# Shaping a minibinder for a bacterial GTPase

A leucine at the start of a largely hydrophobic helix marks this site on our target, a GTPase from a Bacteroidota bacterium. Facing it is a helical minibinder of 89 residues.

Target sequence: MQNQNTELIFLYNADSGLANAVLDTIHKTLSPSTYSCKLCLLTYGATSMKEEWKKFLDTLPAKKTFLHKDEVEKIPEFKNIPLPAVLLKKMGKAEIIISSEDFKSLDLEGLMKSIKKHFK

Starting binder: NHHNLSEAEKIQAVREDAEEIFAEVKAEYGEYLSDEEILELIIKFFELLLNDEDFWERMEENGETNYINKEALKVVIKDLKAELEKMKQ

The predicted pose of the binder on its target:
């Protein structure tokens, strides 16, 4: 019952689509310090999720939803959230658990610990 | 109203994406990268995306495979590699 209504929503500061996926990957490779999506930097290698991150997500009893910037802009309750961000949705109510400001000081281990503390 | 594109139209859509990527990389990094090097980057990252199952699952969920698919990407990769080989001769 608890897992049916628990959802983690990952809001990327990156647009969807083939051209944007390649441009983002080139940007991350050639100029990581100017790449604006810290969530993307922490959780992805070149084109795919890091295995450690993927395994961590699989341990969590929640639905995982991943939204790109262009998708977020179309959702009224999310369009004004500074990106990237992580939301936790319980019983129809979504709250920011990791803000764009929080990401500035996180590494991957910190990201995982921050999410894990909402599950026990 | 969206239409599912023909295979030829999907191939052309991927070619247009490659042209967009080339133009943007050249505008930003053309001082440091030759046209050959930019083409090599595009091919490399198209191949990485071709093998990224999470990317294609996402594309399918959003209905974007009505416009671009793996088979179209494979065709364009092959064409770009042929062009790169010509540039090296």
């Amino acid at each position: 019952m608890q897992n049916q209504n628990t959802e983690l929503i990952f809001l990327y500061n990156a647009d969807s689509g083939l051209a944007n996926a390649v441009l983002d990957t080139i940007h991350k490779t050639l100029s990581p310090s100017t790449y604006s999506c810290k969530l993307c930097l922490l959780t992805y290698g070149a084109t795919s999720m890091k295995e450690e991150w993927k395994k961590f997500l699989d341990t969590l009893p929640a639905k995982k939803t991943f939204l790109h910037k262009d998708e977020v802009e179309k959702i009224p309750e999310f369009k004004n959230i500074p990106l990237p961000a992580v939301l936790l949705k319980k019983m129809g109510k979504a709250e920011i658990i990791i803000s764009s400001e929080d990401f500035k000081s996180l590494d991957l281990e910190g990201l995982m610990k921050s999410i894990k503390k909402h599950f026990k | 109203n969206h239409h599912n594109l023909s295979e030829a139209e999907k191939i052309q859509a991927v070619r247009e994406d490659a042209e967009e990527i080339f133009a943007e990389v050249k505008a930003e990094y053309g001082e440091y990268l030759s046209d050959e090097e930019i083409l090599e980057l595009i091919i490399k990252f198209f191949e990485l995306l071709l093998n990224d199952e999470d990317f294609w699952e996402r594309m399918e969920e959003n209905g974007e495979t009505n416009y671009i698919n793996k088979e179209a990407l494979k065709v364009v990769i092959k064409d770009l590699k042929a062009e790169l080989e010509k540039m090296k001769q």

That leucine is target Leu18, and binder Val14, Phe46, Phe55 and Ile68 initially gather around it. All structures and binding changes here are computed predictions, unconfirmed by measurement. Substitutions are always in the binder, and each design is compared with its parent, the best design so far.

## Design 1

Q: Binder Asp17 (helix 1) meets target Ala19, Phe45 (helix 2) covers target Thr25 and Ile26, and Leu73 (helix 4) grazes target Leu18. What does Asp17Glu + Phe45Ser + Leu73Glu do?

A: Predicted binding is weaker, and the binder cannot be placed reliably. Serine may leave the hydrophobic helix uncovered, though any of the substitutions could contribute.

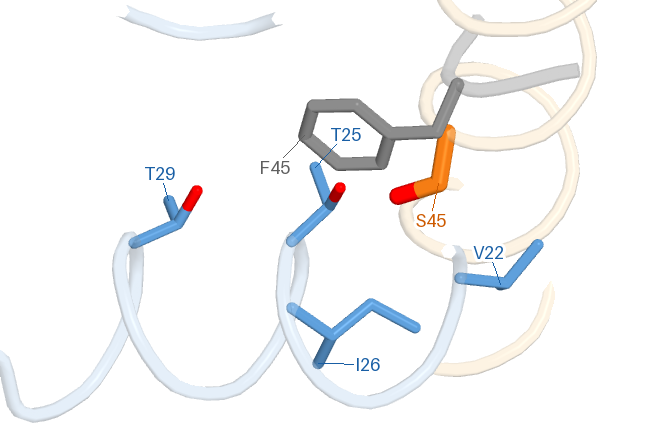
Phe45Ser, with the old side chain gray and the new orange, beside target Val22, Thr25 and Ile26 in blue. The close-ups each come from a single predicted structure, whose polar contacts are dashed; the text goes by what most predictions agree on, which may be fewer bonds.

## Design 2

Q: Binder Glu24 (helix 1) touches target Leu23, loop residue Asp52 brushes target Thr47 and Ser48, and Asp54 (helix 3) forms a salt bridge with target Lys54. How does Glu24Phe + Asp52His + Asp54Phe fare?

A: It is predicted to diminish binding greatly. No dependable complex emerges, and losing the salt bridge is one plausible cost.

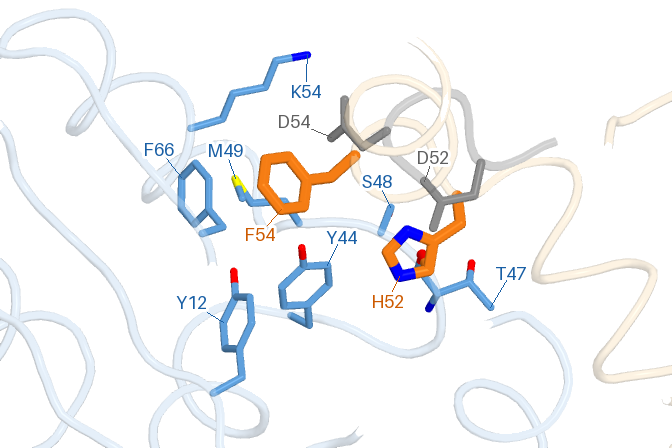
Asp52His + Asp54Phe near target Thr47, Ser48 and Lys54.

## Design 3

Q: Binder Arg58, on helix 3, only just reaches target His68. What follows from Arg58Ile?

A: Modelled binding weakens, so the starting binder remains the parent. The binding geometry is uncertain, and the faint original contact does not explain the loss.

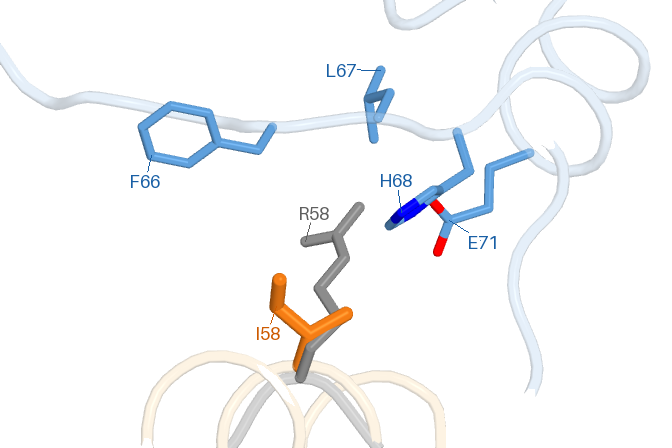
Arg58Ile, laid onto the parent's pose, near target Phe66, His68 and Glu71.

## Design 4

Q: Binder Phe45 rests on target Thr25 and Ile26. In the binder's loops, Asp52 skims target Thr47 and Ser48, and Glu64 skims target Ser16 and Gly17. What about Phe45Leu + Asp52Ser + Glu64Gln?

A: The combination is predicted to boost binding and becomes the parent. Leu45 also reaches target Val22, Ser52 hydrogen-bonds to the target's Thr47 backbone, and Gln64 stays in light contact. Binder Leu41 replaces binder Val25 against target Ile26, and binder Asp54 meets target Ser48. A snugger fit and the new bond may both help, but their effects are not separated.

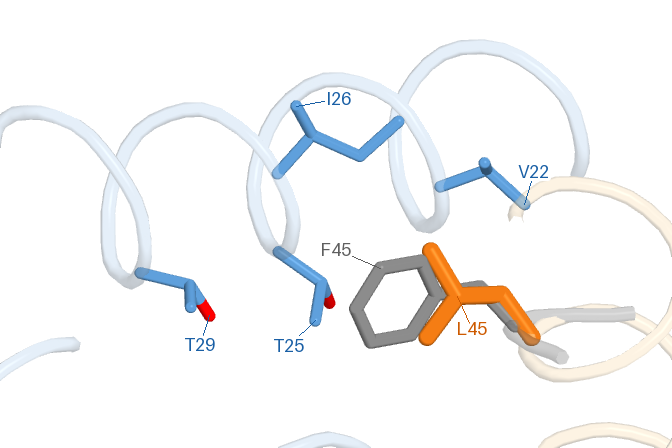
Phe45Leu beside target Val22, Thr25 and Ile26.

## Design 5

Q: Binder Arg58 now lies against target Phe66, hydrogen-bonding to its backbone and to target His68. How does Arg58Trp compare?

A: Predicted binding falls. Tryptophan contacts target Ser16 and His68 but leaves Phe66 and gives up the hydrogen bonds, which suggests that its broad ring fits poorly.

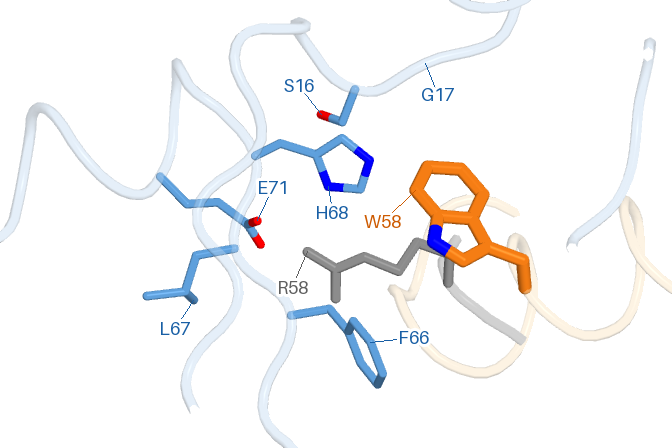
Arg58Trp near target Ser16, Phe66 and His68.

## Design 6

Q: With binder Arg58 still engaging target Phe66 and His68, what does Arg58Ile do in this parent?

A: Here predicted binding is stronger, and the substitution is kept. Ile58 stays against target Phe66, while new hydrogen bonds join binder Ser52 to target Ser48 and binder Asn62 to the Phe66 backbone. A compact hydrophobe may let these neighbors settle. The contrast with Design 3 shows that a substitution's effect depends on the surrounding sequence.

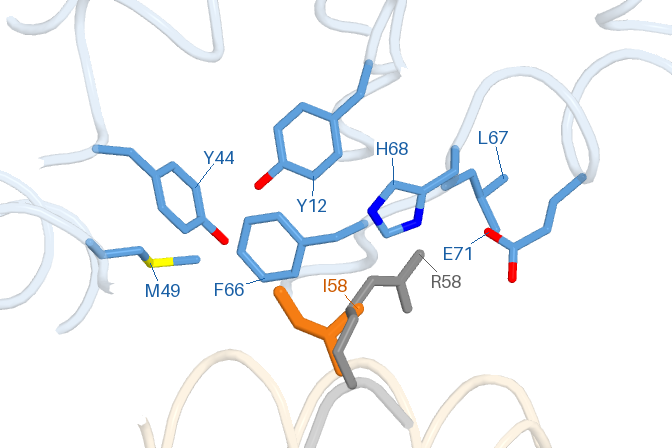
Arg58Ile among target Tyr44, Met49, Phe66 and His68.

## Design 7

Q: Binder Glu24 touches target Leu23, Leu49 (helix 2) meets target Ala21 and Thr47, and Ile58 meets target Phe66. What comes of Glu24Pro + Leu49Met + Ile58Glu?

A: Binding is predicted to diminish. Pro24 retains its contact, Met49 adds target Leu18 and Val22, and Glu58 hydrogen-bonds to target Tyr44. However, binder Val14 leaves target Leu18, and binder Ser52 loses its bond to target Ser48. Proline may strain helix 1, although glutamate's departure from Phe66 could also matter.

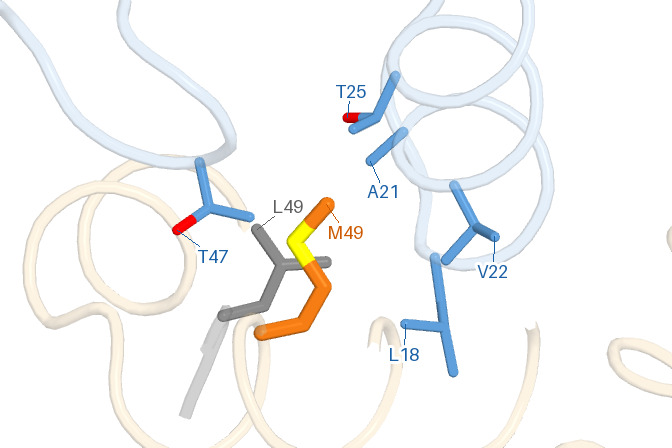
Leu49Met beside target Leu18, Ala21, Val22 and Thr47.

## Design 8

Q: Binder Ile58 sits against target Phe66. What does Ile58Glu do alone?

A: Computed binding is weaker. Glu58 trades Phe66 for contact with target His68 and a hydrogen bond to target Tyr44, and the bonds gained in Design 6 disappear. A new bond apparently does not repay placing charge in this aromatic patch.

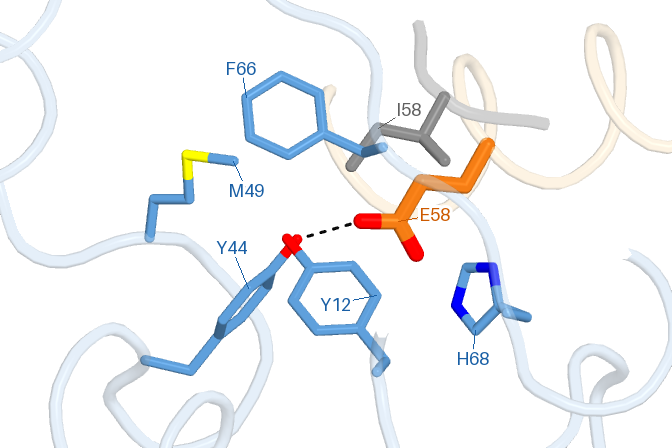
Ile58Glu near target Tyr44, Phe66 and His68.

## Design 9

Q: Along binder helix 2, Leu45 contacts target Val22, Thr25 and Ile26, Phe46 contacts target Leu18 and Val22, and Leu48 contacts target Thr47. Where does Leu45Phe + Phe46Gln + Leu48Lys lead?

A: Predicted binding is far weaker, with no trustworthy arrangement of the chains. Glutamine and lysine probably spoil a hydrophobic face suited to the target's surface.

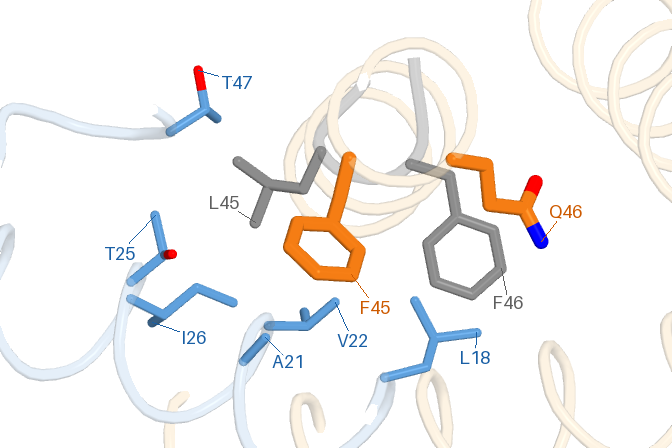
Leu45Phe + Phe46Gln opposite target Leu18, Val22, Thr25 and Ile26.

## Design 10

Q: Binder Glu24 leans on target Leu23. What happens when Glu24Arg reverses its charge?

A: This is predicted to boost binding and is carried forward. Arg24 touches the same leucine, so the contacts offer no explanation. Its longer side chain or positive charge might help.

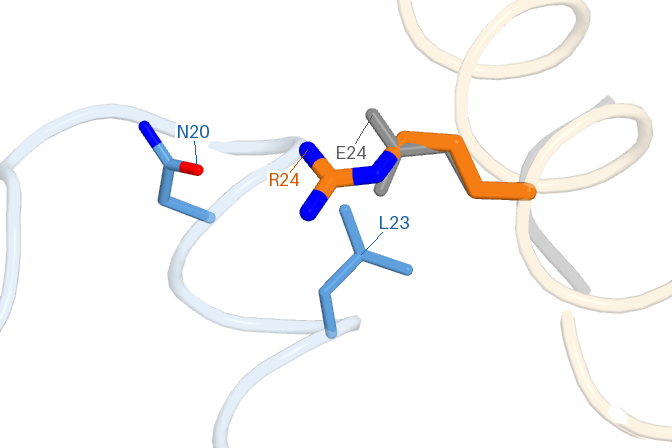
Glu24Arg beside target Asn20 and Leu23.

## Design 11

Q: Binder Asp54 touches target Ser48 and Met49, hydrogen-bonding to the latter's backbone. Asn62 (helix 3) bonds to the target's Phe66 backbone and Glu71, and Gln64 to target Ser16 and Glu71. What does Asp54Pro + Asn62Tyr + Gln64Asn bring?

A: Modelled binding drops sharply, and the binder's placement becomes uncertain. Proline cannot supply aspartate's side-chain bond, and the other substitutions alter reach, so the polar network probably breaks.

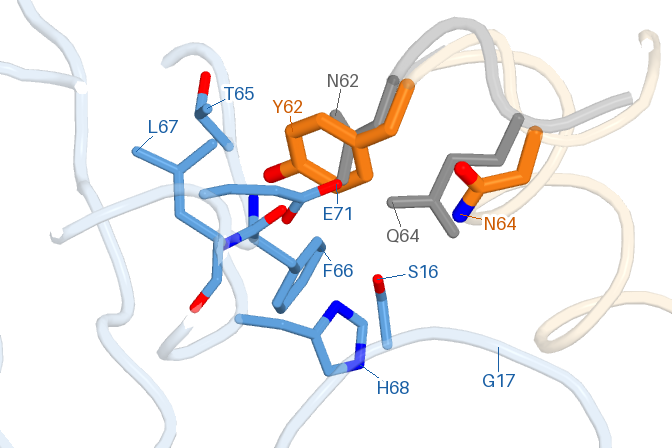
Asn62Tyr + Gln64Asn, laid onto the parent's pose, near target Ser16, Phe66 and Glu71.

## Design 12

Q: Binder Asn62 links the target's Phe66 backbone and Glu71. How does Asn62Glu fare?

A: It is predicted to diminish binding severely. Glu62 bonds to target His68 but sits close to the negatively charged Glu71, and binder Leu49 and Phe55 lose contact with target Ala21. Repulsion and the loss of asparagine's hydrogen-bond donor are the likely causes.

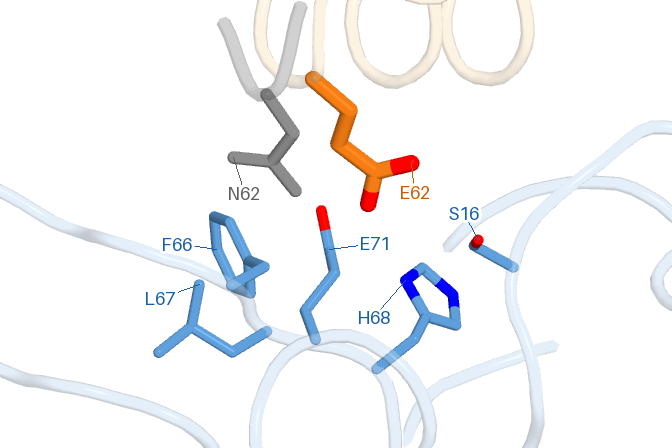
Asn62Glu near target Phe66, His68 and Glu71.

## Design 13

Q: Binder Ile21 (helix 1) meets target Ala19, Val22 and Leu23, Leu41 (helix 2) meets target Ile26, and Glu61 (helix 3) has no lasting target contact. What about Ile21Val + Leu41Ile + Glu61Ala?

A: Predicted binding strengthens, giving a new parent. Val21 and Ile41 keep the same partners, Ala61 stays unengaged, and binder Leu49 gains target Leu18. Subtle repacking may be responsible, though no single substitution can take the credit.

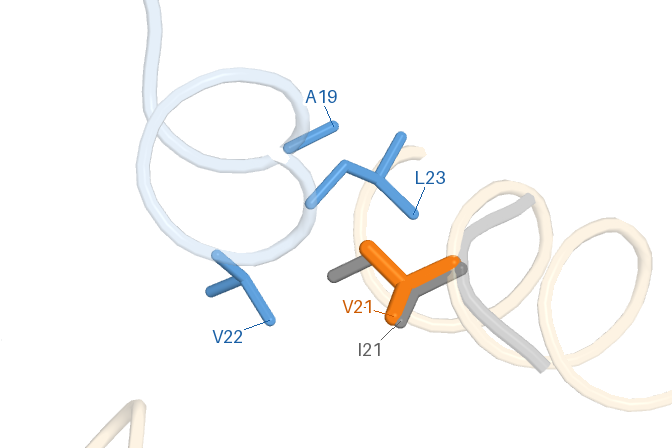
Ile21Val against target Ala19, Val22 and Leu23.

## Design 14

Q: Binder Tyr29 (helix 1) rests on target Leu30, Leu48 on target Thr47, and Asp54 on target Ser48 and Met49. What results from Tyr29Arg + Leu48Arg + Asp54Asn?

A: Much weaker binding is predicted, without a reliable complex to inspect. Arginines may suit these packing positions poorly, and asparagine may disturb the bond to the target's Met49 backbone.

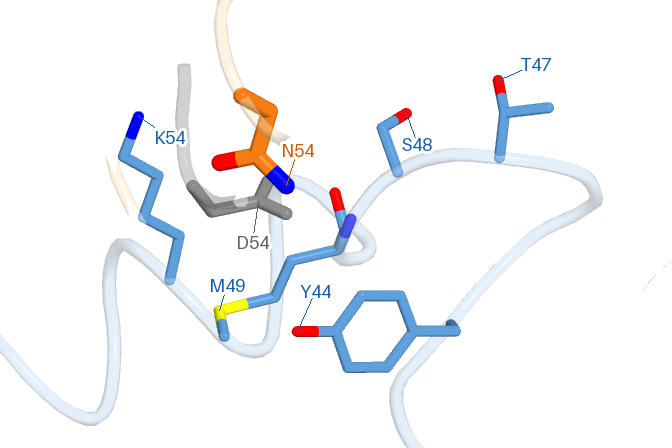
Asp54Asn near target Ser48, Met49 and Lys54.

## Design 15

Q: Binder Phe46 covers target Leu18 and Val22. What does the added hydroxyl of Phe46Tyr do?

A: It is predicted to diminish binding. Tyr46 keeps those partners, but binder Asp17 loses touch with target Leu18. The hydroxyl is probably costly to accommodate in such nonpolar surroundings.

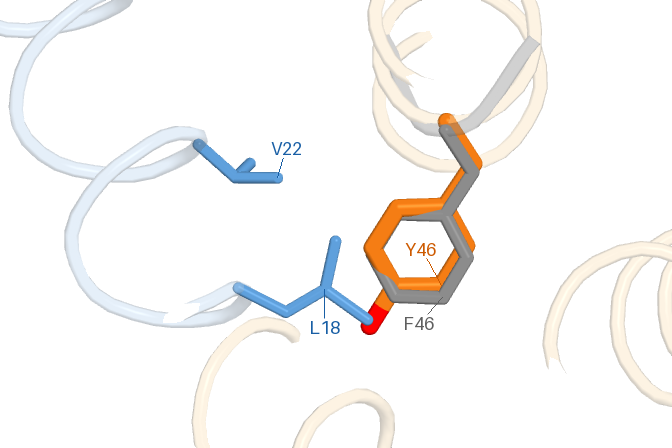
Phe46Tyr beside target Leu18 and Val22.

## Design 16

Q: Binder Leu45 lies across target Val22, Thr25 and Ile26, Asp54 engages target Ser48 and Met49, and loop residue Ile68 touches target Leu18. How does Leu45Tyr + Asp54Val + Ile68Val compare?

A: Computed binding is far weaker, and no convincing bound structure appears. Tyrosine may crowd the target helix, while the valines remove a polar group and shorten a hydrophobic side chain.

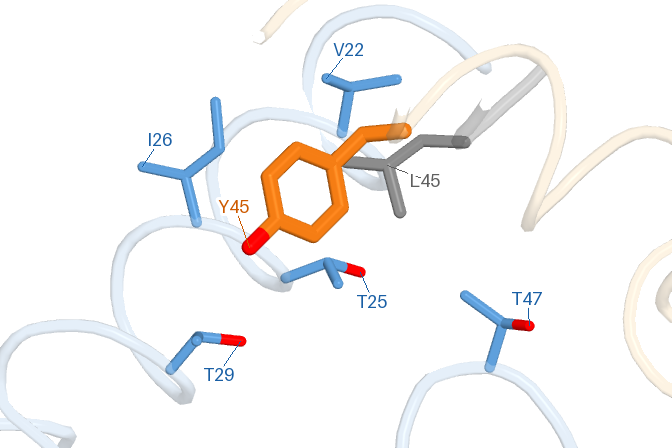
Leu45Tyr facing target Val22, Thr25 and Ile26.

## Design 17

Q: Binder Arg24 contacts target Leu23, Ser52 bonds to the target's Thr47 backbone and Ser48, and Ile58 contacts target Phe66. What follows from Arg24Leu + Ser52Asn + Ile58Leu?

A: Predicted binding falls steeply, leaving the interface unresolved. Asparagine may be too long to reproduce serine's bonds, though the effects of the leucines are not isolated.

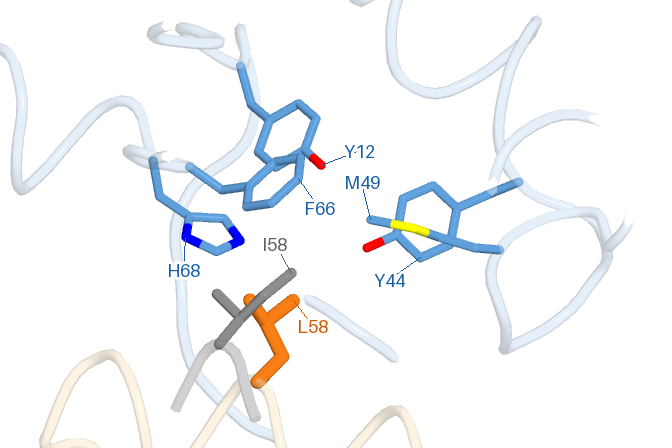
Ile58Leu among target Tyr44, Met49 and Phe66.

## Design 18

Q: Binder His2, in a loop, has no stable target partner, while Arg24 meets target Leu23 and Tyr29 meets target Leu30. What does His2Asn + Arg24Tyr + Tyr29Gln do?

A: It is predicted to diminish binding greatly. Tyr24 retains Leu23, but Gln29 disengages and binder Ile41 loses target Ile26, suggesting that this end of the interface loosens.

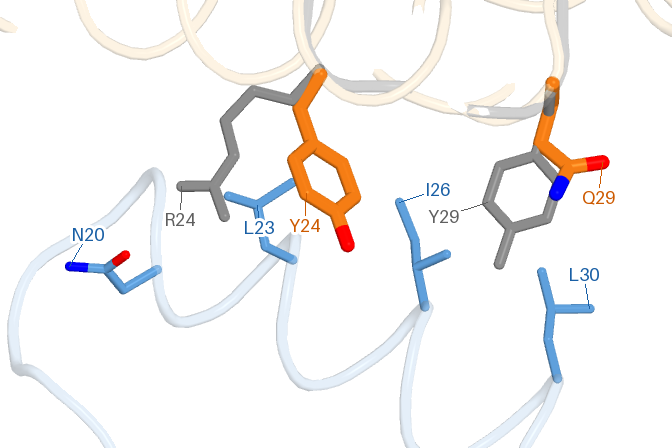
Arg24Tyr + Tyr29Gln near target Leu23, Ile26 and Leu30.

## What this target wants

Design 13 is the best overall, with far stronger predicted binding than the start. It carries Ile21Val + Glu24Arg + Leu41Ile + Phe45Leu + Asp52Ser + Arg58Ile + Glu61Ala + Glu64Gln.

Final binder: NHHNLSEAEKIQAVREDAEEVFARVKAEYGEYLSDEEILEIIIKLFELLLNSEDFWEIMEANGQTNYINKEALKVVIKDLKAELEKMKQ

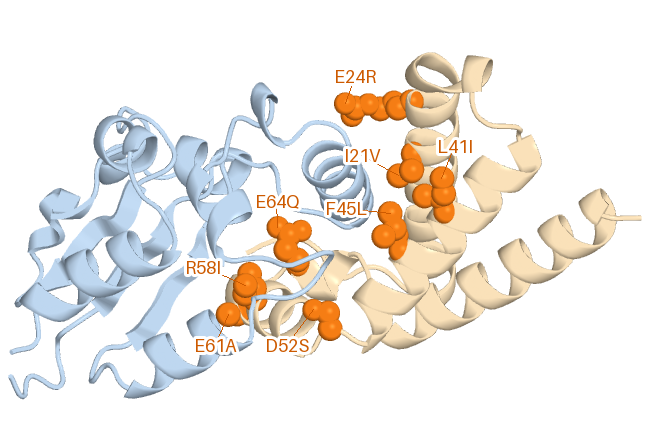
The final complex, with the target pale blue, the binder pale orange and side chains that differ from the start as orange spheres.

The predictions favor a hydrophobic face along the target helix from Leu18 to Leu30. Binder Val14, Phe46, Leu49, Phe55 and Ile68 surround target Leu18, while binder Val21, Ile41, Leu45 and Tyr29 continue along the helix. Arginine is preferred to glutamate at binder position 24.

Beside that face, they favor small or neutral polar side chains at binder Ser52, Asn62 and Gln64, with Asp54 retained. These bond to the target's Thr47 to Met49 loop, Phe66 backbone and Glu71. Binder Ile58 suits target Phe66 once the substitutions of Design 4 are present.

Single substitutions argue against glutamate at binder position 58 or 62, tryptophan at 58 and tyrosine at 46. With less certainty, the combinations also argue against polar side chains in the hydrophobic face and against replacing binder Asp54.